Interviewer: The target is bacterial ATP synthase subunit delta: MKYVDPVITERYARALFQAAKRLGAVAQIRNDVAILEGLTGLRGKLQVFLDSPAITTEAKQALIDKALKPHVCPLLYRLLVLLLQKGRMEYLQAILHRFKVLADRDEGILDAVVVTARQLGEFEQVRLQTALEAFAKARLRIQYRVDPRVIGGVRFQCGDVLLDDTIRGRLDEIRQRLEAAALR

The starting minibinder is: SEERRKEEREIYLLLIKIFGKLYGFSKEQEEYARRRLDEIMEKYPGKNLQETLKTLDNLFDVIGELKKQN

Computed backbone of the complex, before any changes:
Amino acid sequence: MKYVDPVITERYARALFQAAKRLGAVAQIRNDVAILEGLTGLRGKLQVFLDSPAITTEAKQALIDKALKPHVCPLLYRLLVLLLQKGRMEYLQAILHRFKVLADRDEGILDAVVVTARQLGEFEQVRLQTALEAFAKARLRIQYRVDPRVIGGVRFQCGDVLLDDTIRGRLDEIRQRLEAAALR
Amino acid sequence: SEERRKEEREIYLLLIKIFGKLYGFSKEQEEYARRRLDEIMEKYPGKNLQETLKTLDNLFDVIGELKKQN
């Protein structure tokens, strides 16, 4: 197996992932990657062709432009061209694998809103996030808001719109942890 | 389209020529590869990424067969 630098791999994969998220193209790229991976013999053969020093850059570019460009999403096409220009085509397999890992992790994140009577400090937010993630059995991206009208507790909304009354029984443990932190 | 298919065929013929030089294919071996390419392209119309990749996979298999002969 050919060694590739994991720092470089991570940089390209994160750049691809962030661009894909911004453009709403994560699903498109996942689909293209799944097709490539589903043809197990081809992935090895295509990688050997694309990273071979015995094959001219012109031939590699022609394959990308004539055979692949019409069928892959624009971001994946741009990645292929960039890797060819930088002489880093041997990184392609590792980059796509890492992209898939990043996309899988992101899908496990739920958006949540937490409303409290007072501004929470950084330590309180970390403790609350840990408790809420345990409660929700999921990773959370929490937006904190302050509403002085929230008396004696916290309002929590996760994923879909959830009212605090709809999950009050599940919130008892979390409220106890938040109130313990607030006494400090 | 018919123009896109012609352009695709030209790149596949270029691959045969490149690997023919690299692996020392005879004139008969190159003709065989070209006939196999035409059969492959008729089987896979190239309407999407998967069909295009199947064409490449099969073409590389043909090239691999011919490499073993040499």
């Amino acid at each position: 197996m050919k060694y590739v630098d994991p720092v470089i791999t991570e940089r390209y994969a994160r750049a691809l992932f962030q661009a894909a998220k911004r453009l709403g193209a994560v699903a498109q790229i996942r689909n293209d990657v799944a097709i490539l991976e589903g043809l197990t013999g081809l992935r090895g053969k295509l990688q050997v062709f694309l990273d071979s020093p015995a094959i001219t850059t012109e031939a590699k570019q022609a394959l990308i432009d004539k055979a692949l460009k019409p069928h892959v999403c624009p971001l994946l096409y741009r990645l292929l061209v960039l890797l060819l220009q930088k002489g880093r085509m041997e990184y392609l397999q590792a980059i796509l694998h890492r992209f898939k890992v990043l996309a899988d992790r992101d899908e496990g994140i739920l958006d949540a809103v937490v409303v409290t009577a007072r501004q929470l400090g950084e330590f309180e937010q970390v403790r609350l996030q840990t408790a809420l993630e345990a409660f929700a059995k999921a990773r959370l991206r929490i937006q904190y808001r302050v509403d002085p009208r929230v008396i004696g507790g916290v309002r929590f909304q996760c994923g879909d719109v959830l009212l605090d009354d709809t999950i009050r029984g599940r919130l008892d443990e979390i409220r106890q942890r938040l109130e313990a932190a607030a006494l400090r | 389209s018919e123009e896109r298919r012609k352009e695709e065929r030209e790149i596949y013929l270029l691959l045969i020529k490149i690997f023919g030089k690299l692996y020392g294919f005879s004139k008969e071996q190159e003709e065989y590869a070209r006939r196999r390419l035409d059969e492959i392209m008729e089987k896979y119309p190239g309407k999407n990424l998967q069909e295009t990749l199947k064409t490449l996979d099969n073409l590389f298999d043909v090239i691999g067969e011919l490499k073993k002969q040499n």

Designer: The structures and effects described here are computed predictions, not measurements, and real binding may differ.

Interviewer: How would the first trial's mutations, Glu8Tyr, Ile11Phe and Thr52Leu, change the binder's engagement with the target?

Designer: They are predicted to weaken it, leaving no reliable pose. On the binder's first helix, Glu8 grazes target Lys66 and His71, while Ile11 rests against Ala62, Leu63 and Lys66. Thr52, on the third helix, hydrogen-bonds to target His71, which leucine's side chain cannot do. That loss or the added bulk could be responsible. The starting design remains the baseline.

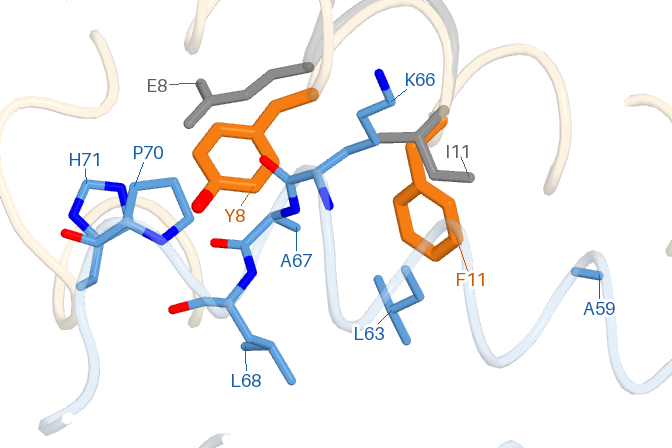
Ile11Phe and Glu8Tyr overlaid on the earlier pose near target Leu63, Lys66 and His71, with old side chains gray, new ones orange and target residues blue. Dashes in these pictures mark polar contacts in a single prediction; the text goes by what most predictions agree on, which may be fewer bonds.

Interviewer: What is the expected affinity change for Gln50Lys with Asp57Asn?

Designer: A predicted increase, so this becomes the baseline. Both sit on the third helix. Lys50 touches target Ile35 as glutamine did. Asn57 stays against target Leu42 and trades a salt bridge with Lys45 for a hydrogen bond, while binder Tyr12 gains contact with Ala67. A neutral amide may sit more comfortably beside leucine, though neither mutation is tested alone.

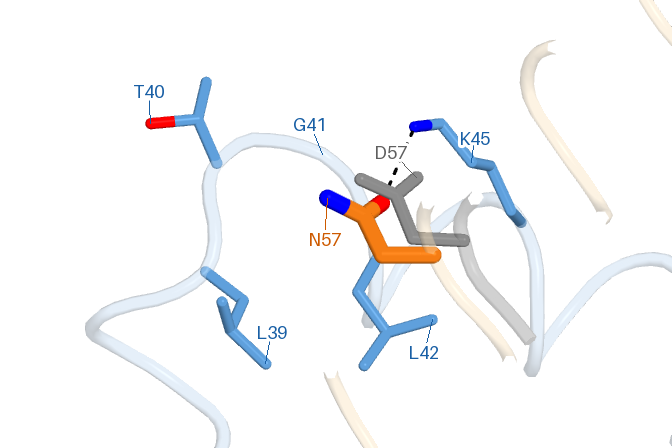
Asp57Asn beside target Leu42 and Lys45.

Interviewer: Consider Leu49Glu, Phe60Tyr and Asp61Gln. Do they raise, lower or preserve binding?

Designer: They lower predicted binding sharply, and the pose becomes uncertain. In the baseline's third helix, Leu49 meets target Asp32 and His71, Phe60 lies against Lys45 and Phe49, and Asp61 pairs with Lys45. Glu49 would bring like charges together, and Gln61 gives up a salt bridge, but the blame cannot be divided.

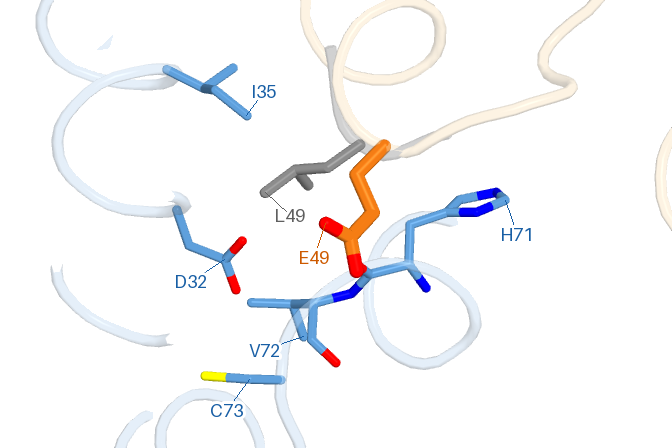
Leu49Glu overlaid on the earlier pose near target Asp32, Ile35 and His71.

Interviewer: How would you classify binding with Phe19Asn: increased, decreased or unchanged?

Designer: Greatly decreased, in the prediction, with no dependable placement of the binder. Phe19, on the first helix, covers target Phe49 and Ile55. A small polar amide probably cannot replace a ring on that hydrophobic patch.

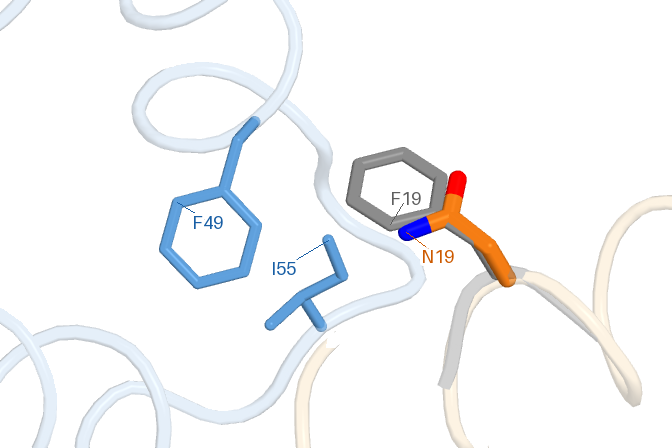
Phe19Asn overlaid on the earlier pose beside target Phe49 and Ile55.

Interviewer: Would Phe19Tyr with Leu53Ala count as affinity-maturing?

Designer: Yes, the predicted gain is large, and both enter the baseline. Tyr19 keeps a ring against target Phe49, though the Ile55 contact drops away. On the third helix, Leu53 nestled against target Leu36, Leu39 and Leu42, which alanine only brushes. Meanwhile binder Leu49 picks up Ile35 and Leu36. The helix may settle differently, but I cannot credit either mutation separately.

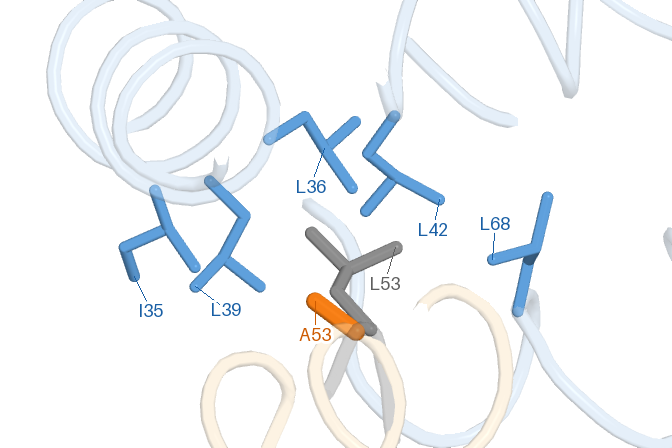
Leu53Ala among target Ile35, Leu36, Leu39 and Leu42.

Interviewer: Is the effect of Ile11Leu, Leu15Ile and Ala53Leu positive, negative or null?

Designer: Positive for predicted affinity, and all three carry forward. The first-helix swaps keep their target partners: Ala62, Leu63 and Lys66 for Leu11, and Phe49 for Ile15. The restored Leu53 now lies against target Ile35, Leu36 and Thr40, and binder Leu56 gains Leu63. Better hydrophobic fit may outweigh the losses, which include a hydrogen bond from binder Gly46's backbone to target His71.

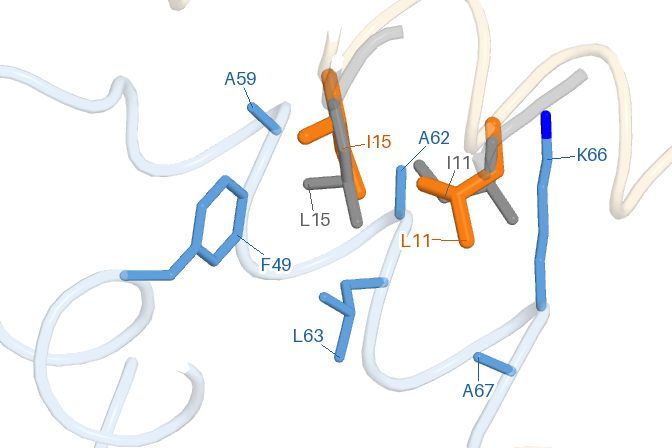
Ile11Leu and Leu15Ile facing target Phe49, Ala62, Leu63 and Lys66.

Interviewer: How would Glu8Asn and Phe60Met change engagement?

Designer: They are expected to weaken it severely, with no trustworthy pose. Binder Glu8 is peripheral, whereas Phe60 presses against target Lys45, Leu46 and Phe49. Flexible methionine may be a poor substitute for a flat ring there, although Asn8 could contribute.

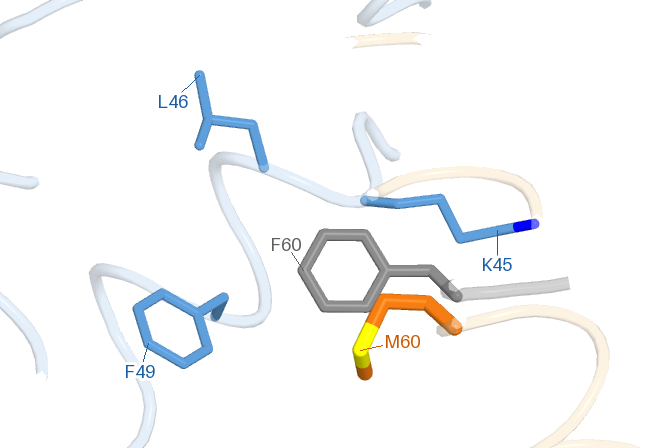
Phe60Met beside target Lys45, Leu46 and Phe49.

Interviewer: What affinity change is expected for Leu53Lys?

Designer: A large predicted decrease, and the binder finds no convincing position. Lysine would put a charge where leucine meets target Ile35, Leu36 and Thr40. Since alanine was tolerated there, burying a charge is a likelier problem than losing leucine's exact shape.

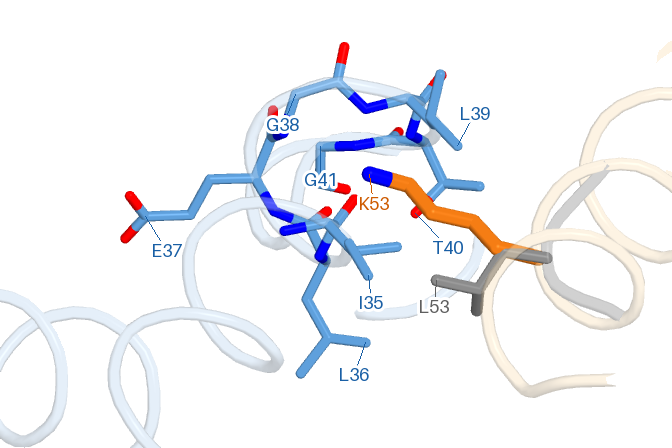
Leu53Lys overlaid on the earlier pose near target Ile35, Leu36 and Thr40.

Interviewer: Does Gly64Glu raise, lower or preserve binding?

Designer: It raises predicted binding and joins the baseline. Gly64, on the third helix, had no consistent target contact, and glutamate just reaches target Lys45. Binder Leu11, Leu49 and Leu53 gain Ala67, Leu36 and Gly41 respectively, while Lys54 loses Leu39. Glutamate may steady the helix and offer a complementary charge, though no salt bridge appears.

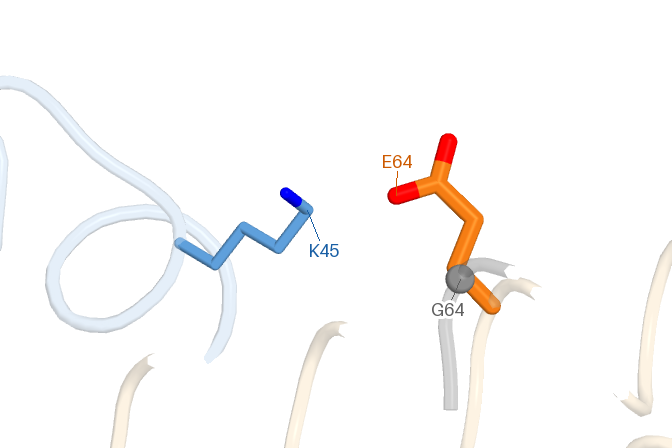
Gly64Glu near target Lys45.

Interviewer: With Leu11Trp, is binding increased, decreased or unchanged?

Designer: Strongly decreased, according to the prediction. Leu11 fits among target Ala62, Leu63, Lys66 and Ala67, but tryptophan retains only Leu63 and Lys66. Contacts along the binder's third helix shift too, suggesting that the ring is too bulky and displaces the binder.

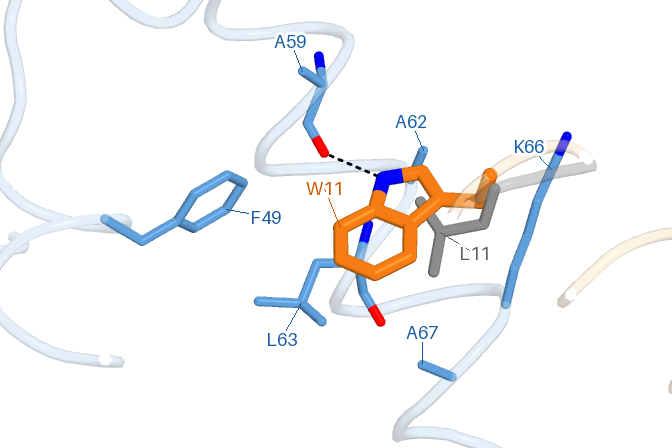
Leu11Trp near target Ala62, Leu63, Lys66 and Ala67.

Interviewer: Would Leu22His with Lys50Glu mature affinity?

Designer: No, predicted affinity erodes badly. Leu22, on the first helix, touches Ala54 in a target loop, and histidine loses that contact. Binder position 50 only skims target Ile35 with either charge. The lost nonpolar contact is a plausible cause, but the charge reversal may matter too.

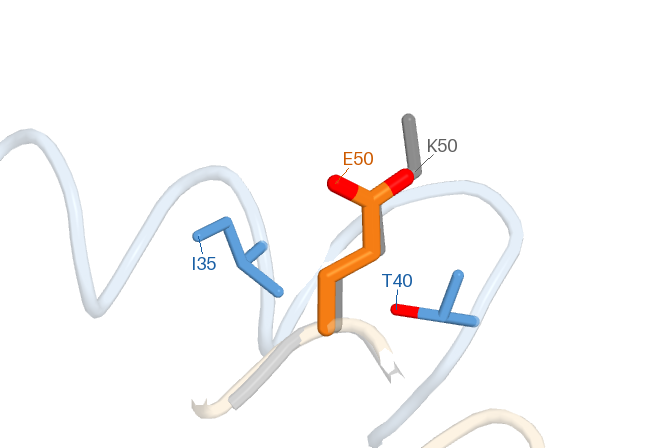
Lys50Glu near target Ile35 and Thr40.

Interviewer: Is the effect of Glu7Leu with Glu10Asp positive, negative or null?

Designer: Strongly negative, as modelled. Both are on the first helix, where position 7 grazes target Lys66 and position 10 makes no lasting contact, before or after. Elsewhere, binder Leu49 loses target Leu36 and Phe60 loses Leu46. The local contacts don't explain so large a drop.

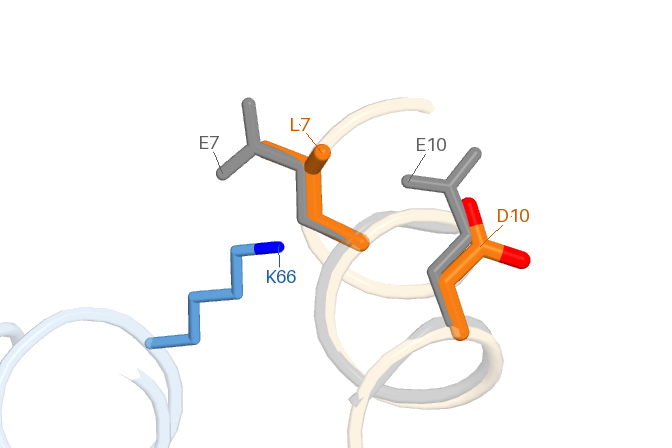
Glu7Leu and Glu10Asp with target Lys66.

Interviewer: How would Leu53Glu and Glu64Ala alter engagement?

Designer: They are predicted to weaken it greatly, leaving the pose unresolved. Glu53 would place a charge against target Ile35 and Leu36, echoing the lysine trial. Ala64 also removes the acid near target Lys45, so both may contribute.

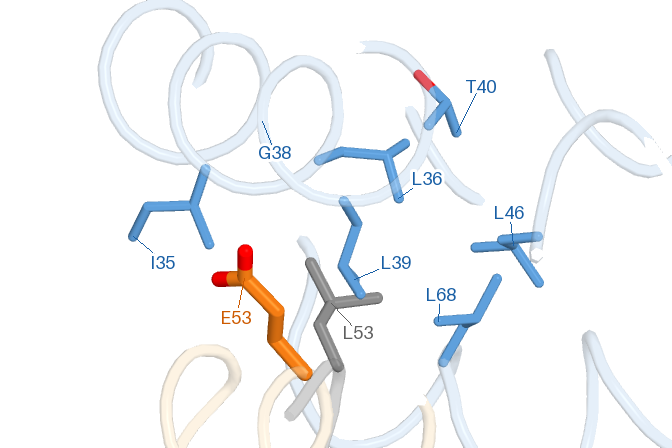
Leu53Glu overlaid on the earlier pose near target Ile35, Leu36 and Thr40.

Interviewer: What is the expected affinity change for Asn57Trp?

Designer: A steep predicted decrease. Asn57 by now rests on target Thr40, and tryptophan reaches Leu42 and Lys45 as well. However, binder Leu53 trades Thr40 and Gly41 for Leu39, and Leu49 loses Leu36. The ring seems to gain its contacts at the expense of its neighbors' fit.

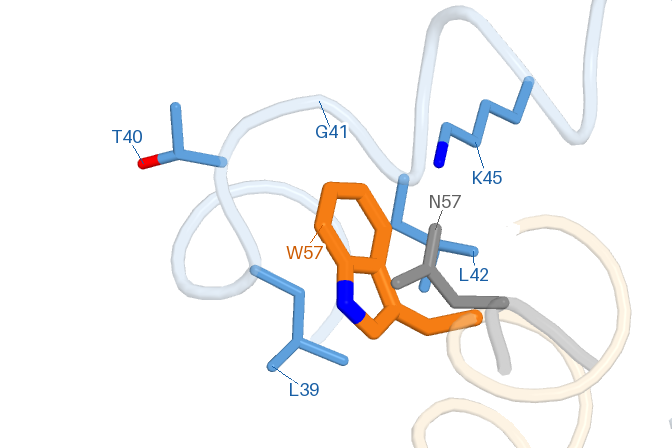
Asn57Trp beside target Thr40, Leu42 and Lys45.

Interviewer: Consider Glu7Met. Does it raise, lower or preserve binding?

Designer: It lowers predicted binding. Methionine skims target Lys66 as glutamate did, but binder Leu11, Leu49 and Leu53 lose Ala67, Leu36 and Thr40 respectively. Both nonpolar replacements at position 7 appear in poorer designs, so the acid may help through longer-range attraction to the lysine.

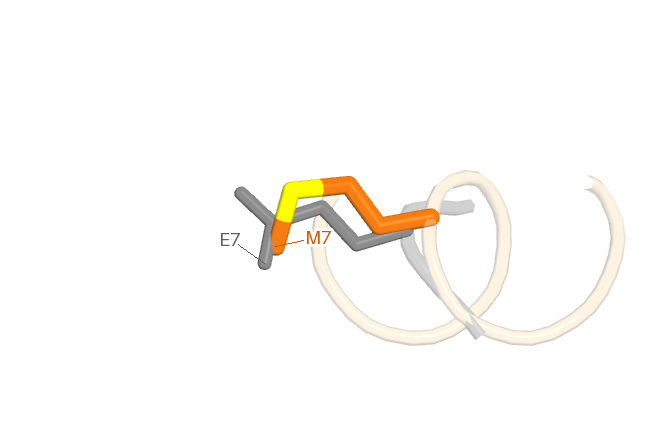
Glu7Met, with no target residue close enough to be drawn.

Interviewer: How would you classify binding with Asn48Leu and Leu56Arg?

Designer: Heavily decreased, by prediction, with no settled pose. Asn48, in the loop before the third helix, lightly touches target His71, while Leu56, within that helix, sits against Leu63. Arginine would force a long, charged side chain into a hydrophobic contact, though the loop mutation could also hurt.

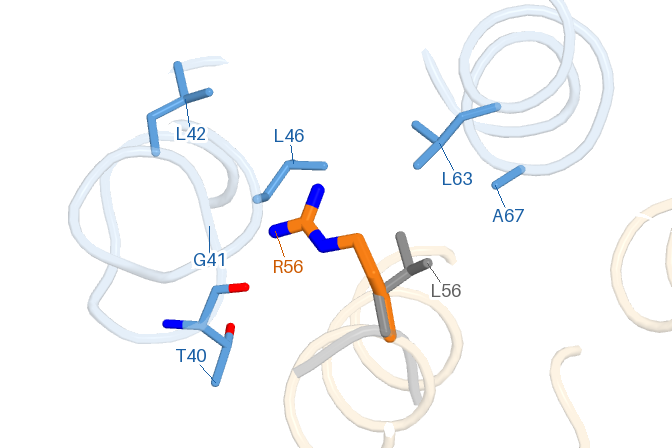
Leu56Arg overlaid on the earlier pose near target Leu42, Leu46 and Leu63.

Interviewer: Which design comes out best?

Designer: The baseline established by Gly64Glu, which also carries Ile11Leu, Leu15Ile, Phe19Tyr, Gln50Lys and Asp57Asn. It is predicted to bind far better than the start, with a confidently modelled interface: SEERRKEERELYLLIIKIYGKLYGFSKEQEEYARRRLDEIMEKYPGKNLKETLKTLNNLFDVIEELKKQN

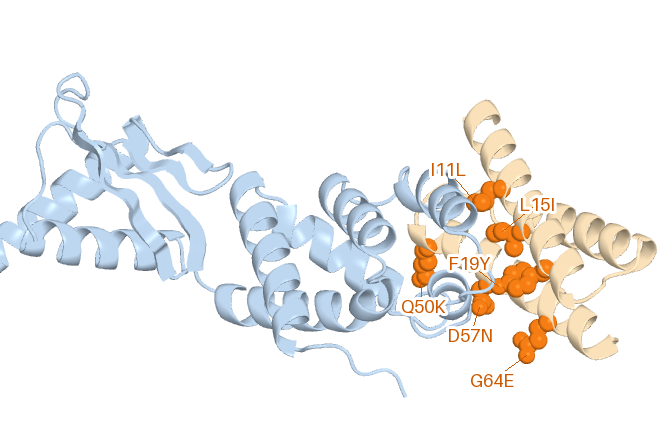
The final complex, with the target pale blue, the binder pale orange and side chains that differ from the start as orange spheres.

Interviewer: What does this target want from a binder?

Designer: The predictions favor a largely hydrophobic face built from two helices. The first offers a medium aliphatic residue at 11 for the target's Ala62 to Ala67 stretch, another at 15 for Phe49, an aromatic ring at 19 for Phe49 and Ile55, and leucine at 22 for Ala54. The third offers leucines at 49 and 53 for target Ile35 and Leu36, leucine at 56 for Leu63, and phenylalanine at 60 for Lys45, Leu46 and Phe49.

Around that face, they favor binder Thr52 hydrogen-bonding to target His71, a compact Asn57, Asp61 and Glu64 near target Lys45, and Glu7 near Lys66. They argue against charge at 53, a small polar residue at 19, and tryptophan at 11 or 57. Charge at 49 or 56 also looks unfavorable, although that evidence, like the case for keeping 22, 52, 60 and 61, comes from combined mutations.